Design review of an antibody Fv against XisI

The target is the XisI protein from the Terrabacteria group, or possibly one domain of it. Its binding site spans loops, strands and helices in the C-terminal half of the sequence, mixing aromatic side chains with charged ones.

Target sequence: MERINYSELIQKILKGHLANDLNDTEVQLICDPKEHHYLIINLGWKEAEYQRVYGCIIHIDIKDNKIWIQRDFTEVGIANELLAAGVPKQDIVLGFQAPYKRKFTEFAVG

Starting Fv: VH: QVQLVQSGAEVKKPGASVKVSCKASGYNFLNGLINWMRQAPGQGLEWMGWIYPENGSTTYADKFQGRVTFTLDTSISTAYMELSRLRSDDTAVYYCARDDVYKPPPNNFSIWGQGTLVTVSS VL: DVVMTQSPLSLPVTLGQPASISCRSSQSLLDSSGNTYLHWYLQKPGQSPQLLIYEVSNRFSGVPDRFSGSGSGTDFTLKISRVEAEDVGVYYCMQATYPPPTFGQGTKLEIK

Folding the sequences together gives this model.
Amino acid sequence: MERINYSELIQKILKGHLANDLNDTEVQLICDPKEHHYLIINLGWKEAEYQRVYGCIIHIDIKDNKIWIQRDFTEVGIANELLAAGVPKQDIVLGFQAPYKRKFTEFAVG
Amino acid sequence: QVQLVQSGAEVKKPGASVKVSCKASGYNFLNGLINWMRQAPGQGLEWMGWIYPENGSTTYADKFQGRVTFTLDTSISTAYMELSRLRSDDTAVYYCARDDVYKPPPNNFSIWGQGTLVTVSS
Amino acid sequence: DVVMTQSPLSLPVTLGQPASISCRSSQSLLDSSGNTYLHWYLQKPGQSPQLLIYEVSNRFSGVPDRFSGSGSGTDFTLKISRVEAEDVGVYYCMQATYPPPTFGQGTKLEIK
Repeated sequence: MERINYSELIQKILKGHLANDLNDTEVQLICDPKEHHYLIINLGWKEAEYQRVYGCIIHIDIKDNKIWIQRDFTEVGIANELLAAGVPKQDIVLGFQAPYKRKFTEFAVG
Repeated sequence: QVQLVQSGAEVKKPGASVKVSCKASGYNFLNGLINWMRQAPGQGLEWMGWIYPENGSTTYADKFQGRVTFTLDTSISTAYMELSRLRSDDTAVYYCARDDVYKPPPNNFSIWGQGTLVTVSS
Repeated sequence: DVVMTQSPLSLPVTLGQPASISCRSSQSLLDSSGNTYLHWYLQKPGQSPQLLIYEVSNRFSGVPDRFSGSGSGTDFTLKISRVEAEDVGVYYCMQATYPPPTFGQGTKLEIK
């Protein structure tokens, strides 16, 4: 089986989540392929410029050859996209889950 | 739409057992933890434990260890909670709640059943 | 077990005025990964609880922006910028950083 390049896969998945238009807000893709941090940030102003929008939508790290999902506000779920792309559960850590809970999920604990 | 529908109210005598069902619909039953909570009249919420439908694993709160059992029927997307050796202080509304494992928000009990009143009286 | 203590336990509020509910944990809810699993729920009269805020400050889908959460470590706050009639009910904080998940005693919000 050909080895999956997790950095390239994550970047491809995140590019697919760049919103066409979030009204008055902007979506930024931030990738550090050297230290393996991959983020999508939403920022701007809403409510006729009275409400600051600033927040992380997706945060993925690669640590010790495992994919850590630190934050995921997508409807489809990043874990589901990784599984559909052939990433085994044992290579995925649900970083948004409390550590004591990860051992019940059949994903990697860390 | 995602929902949890629980079985109806029950009246029991001390020493009996009760089994409450929680039927899930609108999502993949295997992907969510089913949590059980209870709320005595006029009191707050108390966590009783959870069951993970994907593998059947359970965790029970220490207070209920030995008296409560969680089971599943995955063919009908239903979780069950059975509480044995009932006492009058087990009178409460029992809730099931879903916690999606595969995506946030975690440990959030984002979807709750409507509750099942269990009354224990002589 | 982590003990969650809410204050006040009863909160009468005039419509349109702000409300603030405090929640204190018996130990820091910041885990070794930098996450804090502190959540807020509203139980309206005769209903089951509903999620308002998760992980300290994130509004759940469909929750009005007049609700906000803040805090860190052991001290957390839920704020309602302008109370509406539909906000009546009992508010609970809950921690899930450490097993078992534990709830505060509840704060009953009433319109006076």

The binder's heavy and light chains are marked HC and LC, each numbered sequentially rather than by an antibody scheme. All structures and binding effects here are computed predictions, and none is an experimental finding.

In the starting model, HC Trp50 and Tyr52 lie against the target helix carrying Tyr100, Lys101, Phe104 and Thr105. CDR-H3 forms a salt bridge from HC Asp99 to target Lys101 and extends over target Phe96 and Gln97, while LC Tyr37 and Tyr54 meet target Phe96 and Phe73, respectively. Each variant is made from and compared with the template, the best design so far, which is initially the starting Fv.

Predicted affinity with glycine in place of HC Leu33 stands about level with that of the template, which is kept. This CDR-H1 leucine rests on target Lys101, whereas glycine makes no steady contact, and HC Glu54 now leans on target Glu106. The leucine contact appears dispensable.

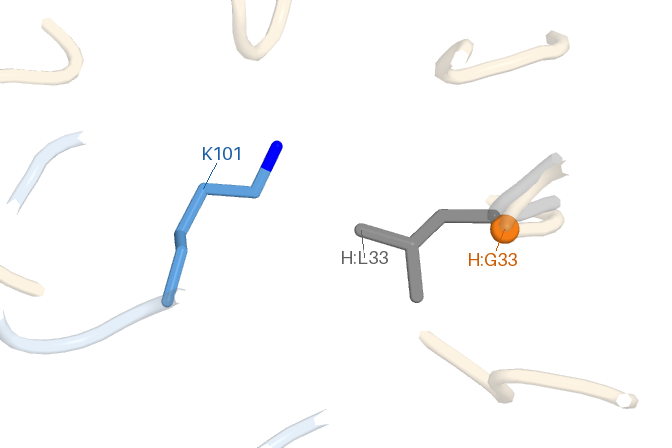
Glycine (orange) in place of HC Leu33 (gray), beside target Lys101 (blue). Here and below, any dashes link polar atoms that lie close in one sampled model; the description keeps to bonds found in a majority of the models.

Phenylalanine in place of HC Glu54, with glutamate in place of LC Tyr37, is predicted to reduce affinity sharply, and the variant cannot be placed reliably on the target. In the template, HC Glu54 forms a salt bridge with target Lys89, while LC Tyr37 covers target Phe96 and Ala98 and hydrogen-bonds to the Phe96 backbone. Losing the charge pair or putting an acid against that nonpolar patch could each be responsible.

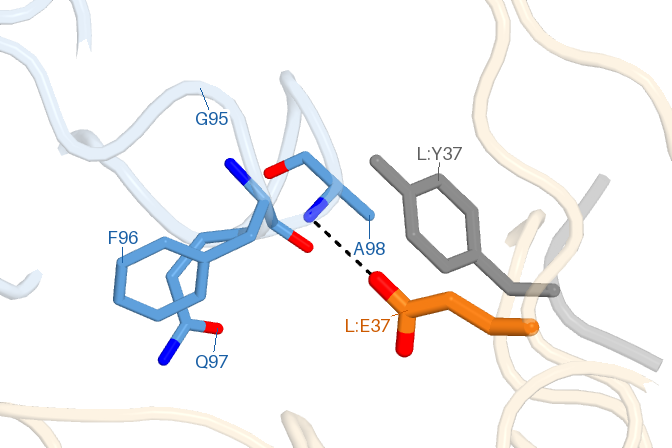
Glutamate in place of LC Tyr37, with target Gly95, Phe96, Gln97 and Ala98.

With serine in place of HC Thr59 and arginine in place of LC Tyr54, modelled binding strength seems far lower than for the template. No dependable binding geometry emerges. The threonine only grazes target Phe104, but the framework tyrosine sits against target Phe73. Loss of that aromatic pairing is the likelier cause, though the mutations are not tested separately.

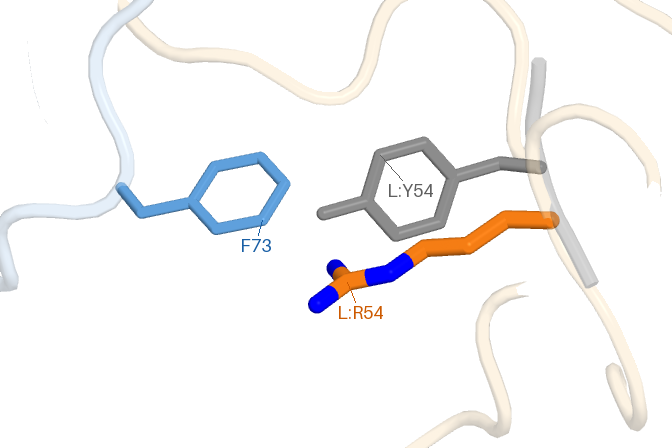
Arginine in place of LC Tyr54, beside target Phe73.

With tyrosine in place of LC Pro99, computed affinity hardly moves, and the template stays. Both residues contact target Tyr100 from CDR-L3, so the larger ring seems to add little.

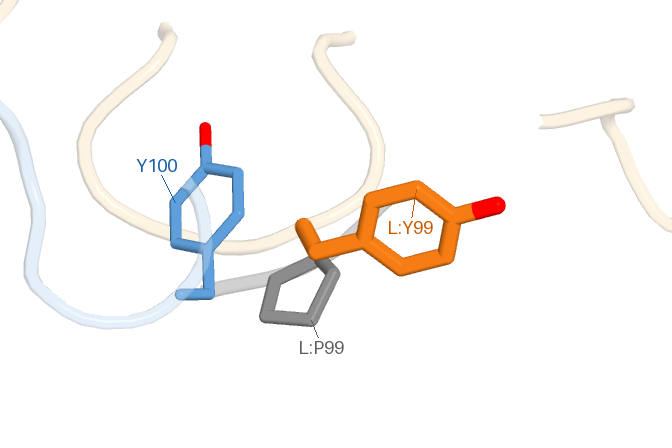
Tyrosine in place of LC Pro99, beside target Tyr100.

Predicted affinity with phenylalanine in place of HC Leu33, valine in place of HC Lys103 and phenylalanine in place of LC Tyr37 stands roughly level with the template's, and the set is not adopted. HC Phe33 reaches beyond target Lys101 to Phe104 and Thr105. HC Val103 gives up the lysine's hydrogen bond to the target Glu75 backbone. LC Phe37 keeps the ring packing but lacks the hydroxyl that bonds to target Phe96, while LC Asn35 gains a hydrogen bond to the target Gly95 backbone. Gains and losses may cancel.

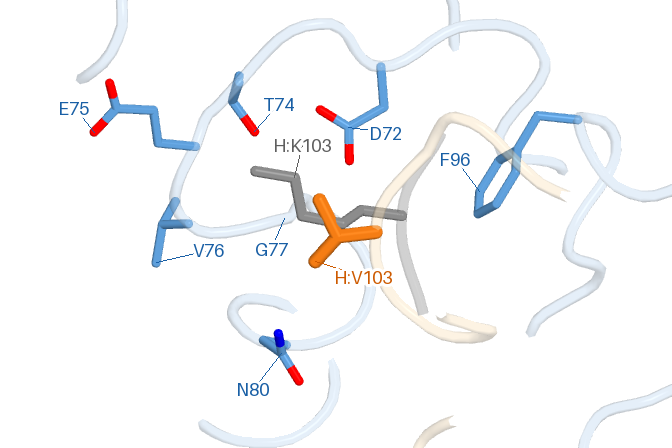
Valine in place of HC Lys103, with target residues including Thr74, Glu75, Val76 and Gly77.

Combining valine in place of HC Glu54, methionine in place of LC Thr97 and leucine in place of LC Tyr98 is predicted to reduce affinity greatly, leaving the bound arrangement uncertain. Both original LC residues only skim the target around Tyr100, whereas the HC mutation removes the acid paired with target Lys89. That loss may contribute, as might a change in the shape of CDR-L3.

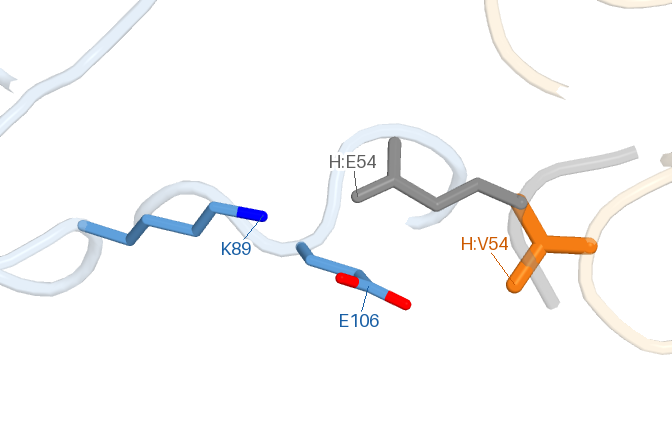
Valine in place of HC Glu54, with target Lys89 and Glu106.

Modelled binding strength with phenylalanine in place of LC Tyr98 seems level with the template, which is retained. Either ring makes only glancing contact with target Tyr100, suggesting that the hydroxyl does little at the interface.

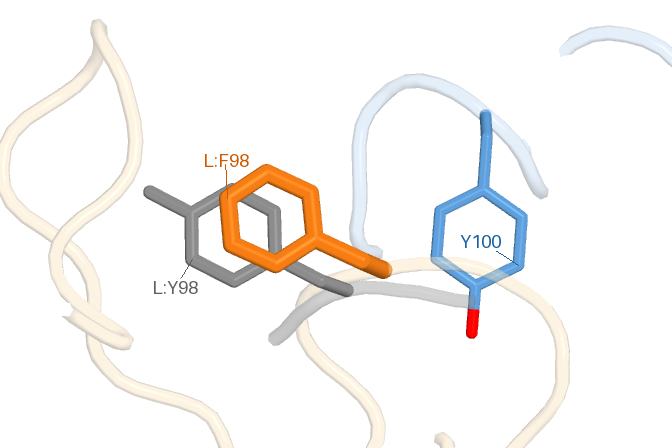
Phenylalanine in place of LC Tyr98, near target Tyr100.

With valine in place of HC Trp50, leucine in place of HC Asn107 and glutamate in place of LC Asn58, expected affinity moves downward. The tryptophan spans target Tyr100, Lys101 and Phe104, but valine reaches only Phe104. Leucine cannot reproduce the asparagine's hydrogen bond to target Lys101, and LC position 58 remains at the fringe of target Arg71. Poorer enclosure of target Lys101 plausibly explains the combined result.

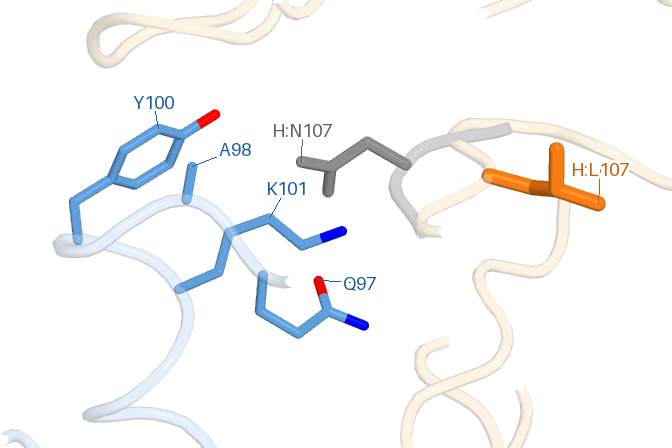
Leucine in place of HC Asn107, with target Gln97, Ala98, Tyr100 and Lys101.

Predicted affinity with lysine in place of HC Glu54 stands below that of the template. The charge reversal trades a salt bridge to target Lys89 for one to target Glu106. Hydrogen bonds from HC Asn55 to target Glu106 and from HC Tyr102 to target Lys89 disappear, while HC Pro104 gains contact with target Phe73 and LC Asp65 bonds to target Gln51. The new interactions apparently do not repay the disturbance to the polar network.

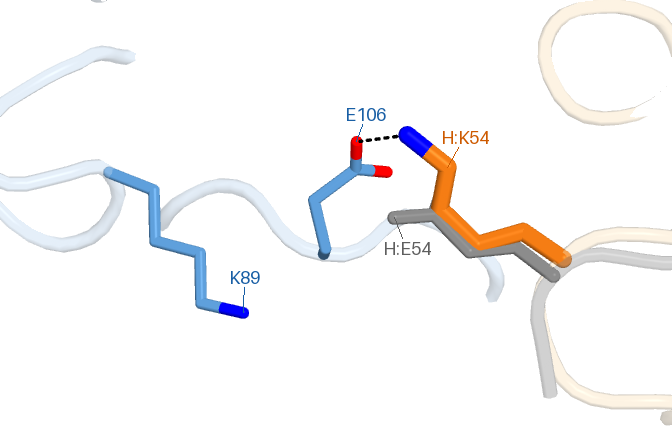
Lysine in place of HC Glu54, with target Lys89 and Glu106.

A variant with phenylalanine in place of HC Leu33, valine in place of HC Thr59 and glutamine in place of HC Pro104 is predicted to enhance affinity, and it becomes the template. HC Phe33 again covers target Lys101, Phe104 and Thr105, and HC Val59 closes in on target Phe104. HC Gln104 keeps the proline's contacts with target Asp72 and Phe96, adds Arg71 and Phe73, and hydrogen-bonds to the Asp72 backbone through both its side chain and its main chain. Proline has no NH to donate, which may explain why glutamine suits this strand, but no single mutation can be credited.

Nearby, HC Tyr102 exchanges its bond to target Lys89 for packing against Ala79 and Asn80. HC Tyr52 loses contact with target Phe104, as does HC Lys103 with target Gly77.

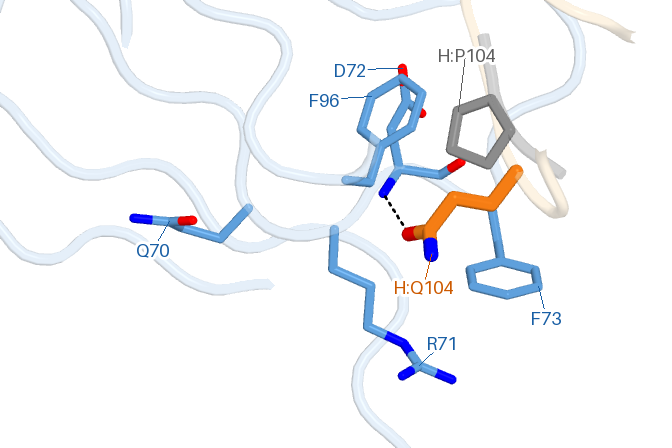
Glutamine in place of HC Pro104, with target Gln70, Arg71, Asp72, Phe73 and Phe96.

Modelled binding strength with alanine in place of HC Pro106 seems far higher than for the template, and the mutation is carried forward. Alanine rests on target Phe96 just as proline does, so the visible gains lie elsewhere. HC Asn107 now hydrogen-bonds to the target Phe96 backbone and lies against Gln97, and HC Tyr52 regains target Phe104. Removing the proline ring probably lets CDR-H3 settle into a better fit.

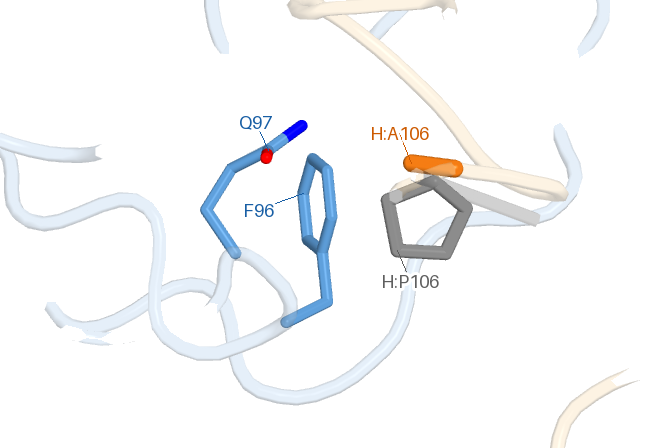
Alanine in place of HC Pro106, with target Phe96 and Gln97.

With leucine in place of HC Tyr102, computed affinity moves downward, so the tyrosine stays. Its ring spans target Ala79, Asn80 and Phe107, whereas leucine retains only Phe107. The shorter, branched side chain seems unable to bridge this patch.

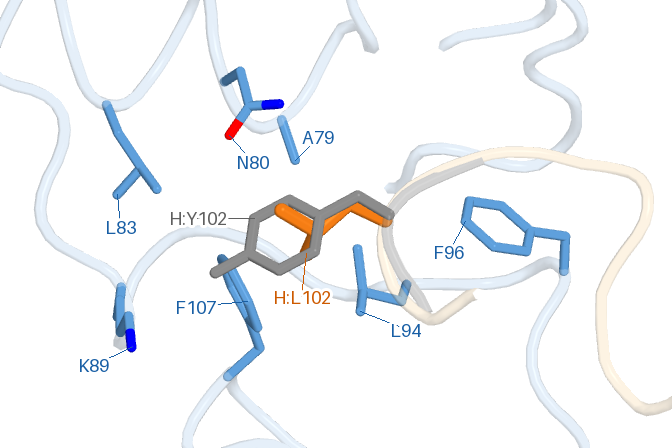
Leucine in place of HC Tyr102, with target residues including Ala79, Asn80 and Phe107.

Predicted affinity with valine in place of HC Lys103 and glycine in place of LC Pro99 stands above that of the template, and both mutations are adopted. Valine merely brushes the target loop around Glu75, against which the lysine packs. Glycine gives up most of the proline's contact with target Tyr100, and the LC Ala96 backbone loses its hydrogen bond to that residue. These contact changes do not explain the gain, and neither mutation is tested alone.

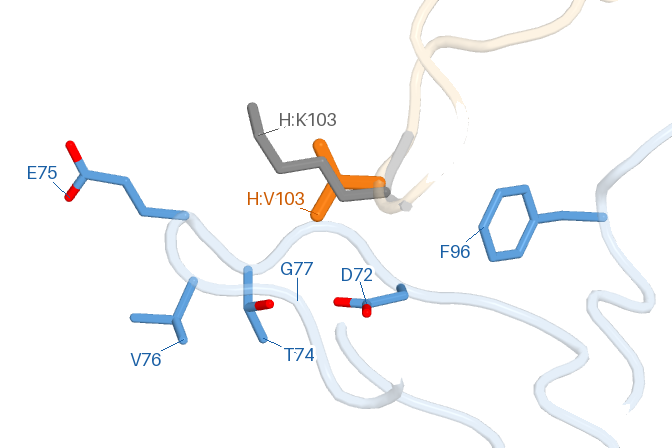
Valine in place of HC Lys103, with target Asp72, Thr74 through Gly77, and Phe96.

Phenylalanine in place of HC Trp50, together with arginine in place of HC Val101 and valine in place of HC Tyr102, is predicted to reduce affinity severely, with no trustworthy model of the complex. The variant shrinks the aromatics that cover target Lys101 and Phe107. It also puts a long cation where HC Val101 nestles against target Thr105 and bonds through its backbone to target Gln97. Any of these changes could be damaging.

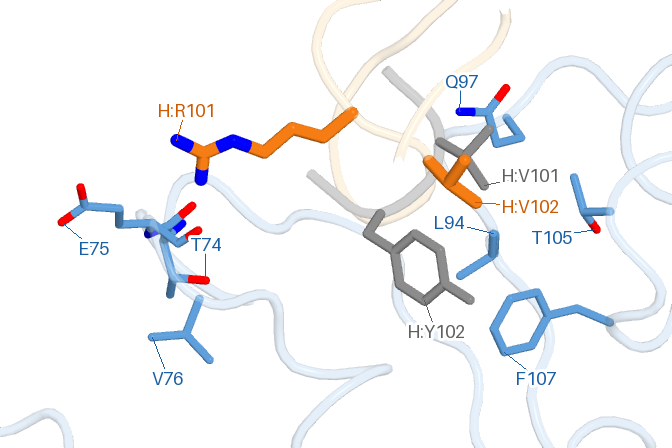
Valine in place of HC Tyr102 and arginine in place of HC Val101, laid onto the earlier design's pose, with target residues including Gln97, Thr105 and Phe107.

With glutamine in place of HC Asp100 and phenylalanine in place of HC Tyr102, modelled binding strength seems about level with the template, which is kept. HC position 100 bonds to target Gln97 through its backbone with either side chain. Phenylalanine holds target Asn80 and Phe107 but loses Ala79, suggesting that the ring matters more than the hydroxyl. The salt bridge from HC Glu54 to target Lys89 also lapses, so it may not be essential in this background.

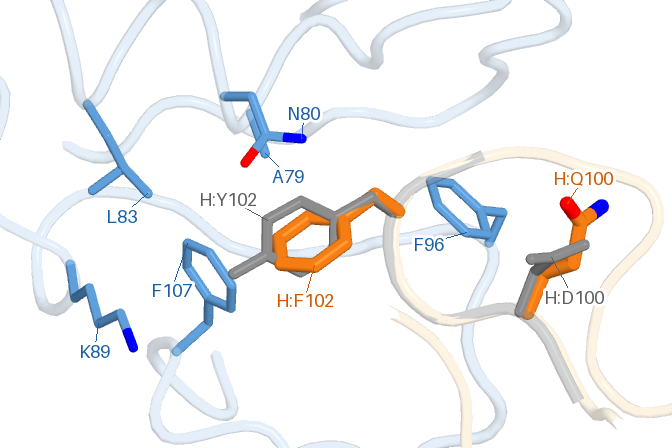
Phenylalanine in place of HC Tyr102 and glutamine in place of HC Asp100, with target residues including Ala79, Asn80, Lys89 and Phe107.

With tyrosine in place of LC Ser33, expected affinity does not move appreciably, and the mutation is left out. This CDR-L1 serine scarcely reaches target Arg102, while tyrosine lies against target Trp68 and Pro99. The added contact at the rim brings no evident benefit.

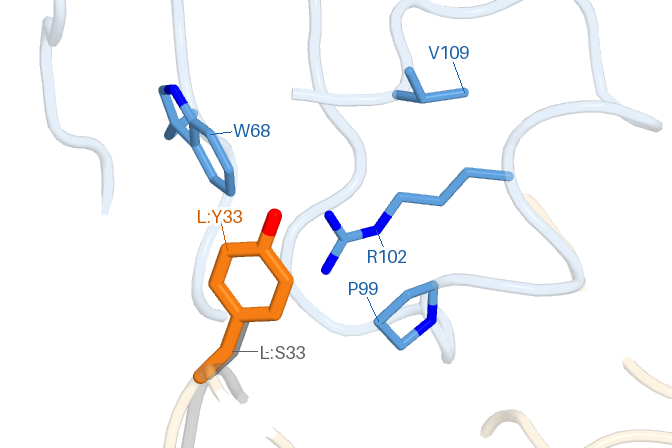
Tyrosine in place of LC Ser33, with target Trp68, Pro99, Arg102 and Val109.

The best design overall carries HC Phe33, Val59, Val103, Gln104 and Ala106, together with LC Gly99. It is predicted to bind far more strongly than the starting Fv, and its interface is modelled with confidence.

Final Fv: VH: QVQLVQSGAEVKKPGASVKVSCKASGYNFLNGFINWMRQAPGQGLEWMGWIYPENGSTVYADKFQGRVTFTLDTSISTAYMELSRLRSDDTAVYYCARDDVYVQPANNFSIWGQGTLVTVSS VL: DVVMTQSPLSLPVTLGQPASISCRSSQSLLDSSGNTYLHWYLQKPGQSPQLLIYEVSNRFSGVPDRFSGSGSGTDFTLKISRVEAEDVGVYYCMQATYGPPTFGQGTKLEIK

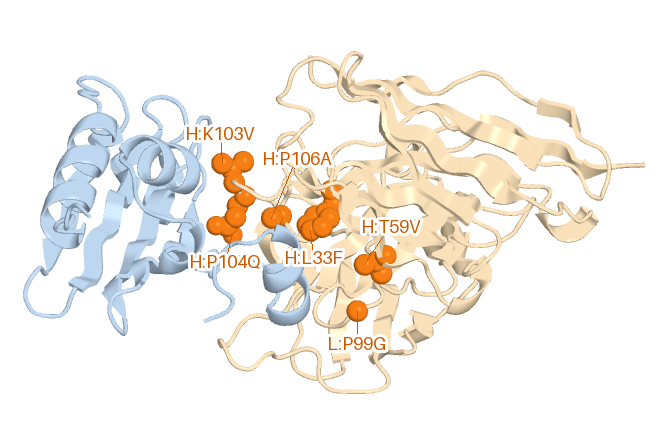
The whole final complex, with the target in pale blue, the binder in pale orange and side chains that differ from the start as orange spheres.

The predictions favor a binder that covers the target helix around Lys101 and Phe104 while fitting CDR-H3 against exposed backbone at target Asp72 and Phe96. At the helix, that means aromatic HC Trp50 and Tyr52, with HC Asp99 and Asn107 as polar partners for the lysine. Nonpolar HC Phe33 and Val59 and hydrogen-bonding HC Gln104 are favored as a set. The clearest single preference is for alanine over proline at HC position 106. HC position 102 is best kept aromatic, and HC Val103 with LC Gly99 is favored as a pair for reasons that remain unclear.

The predictions also favor keeping an acid at HC position 54, a compact nonpolar residue at HC position 101, and rings at LC positions 37 and 54, though the evidence for the latter three comes only from combined mutations. They argue directly against lysine at HC position 54 and leucine at HC position 102, and more tentatively against shrinking HC Trp50 or placing charged side chains against target Phe73 and Phe96. Larger rings at LC positions 33 and 99 offer no predicted advantage.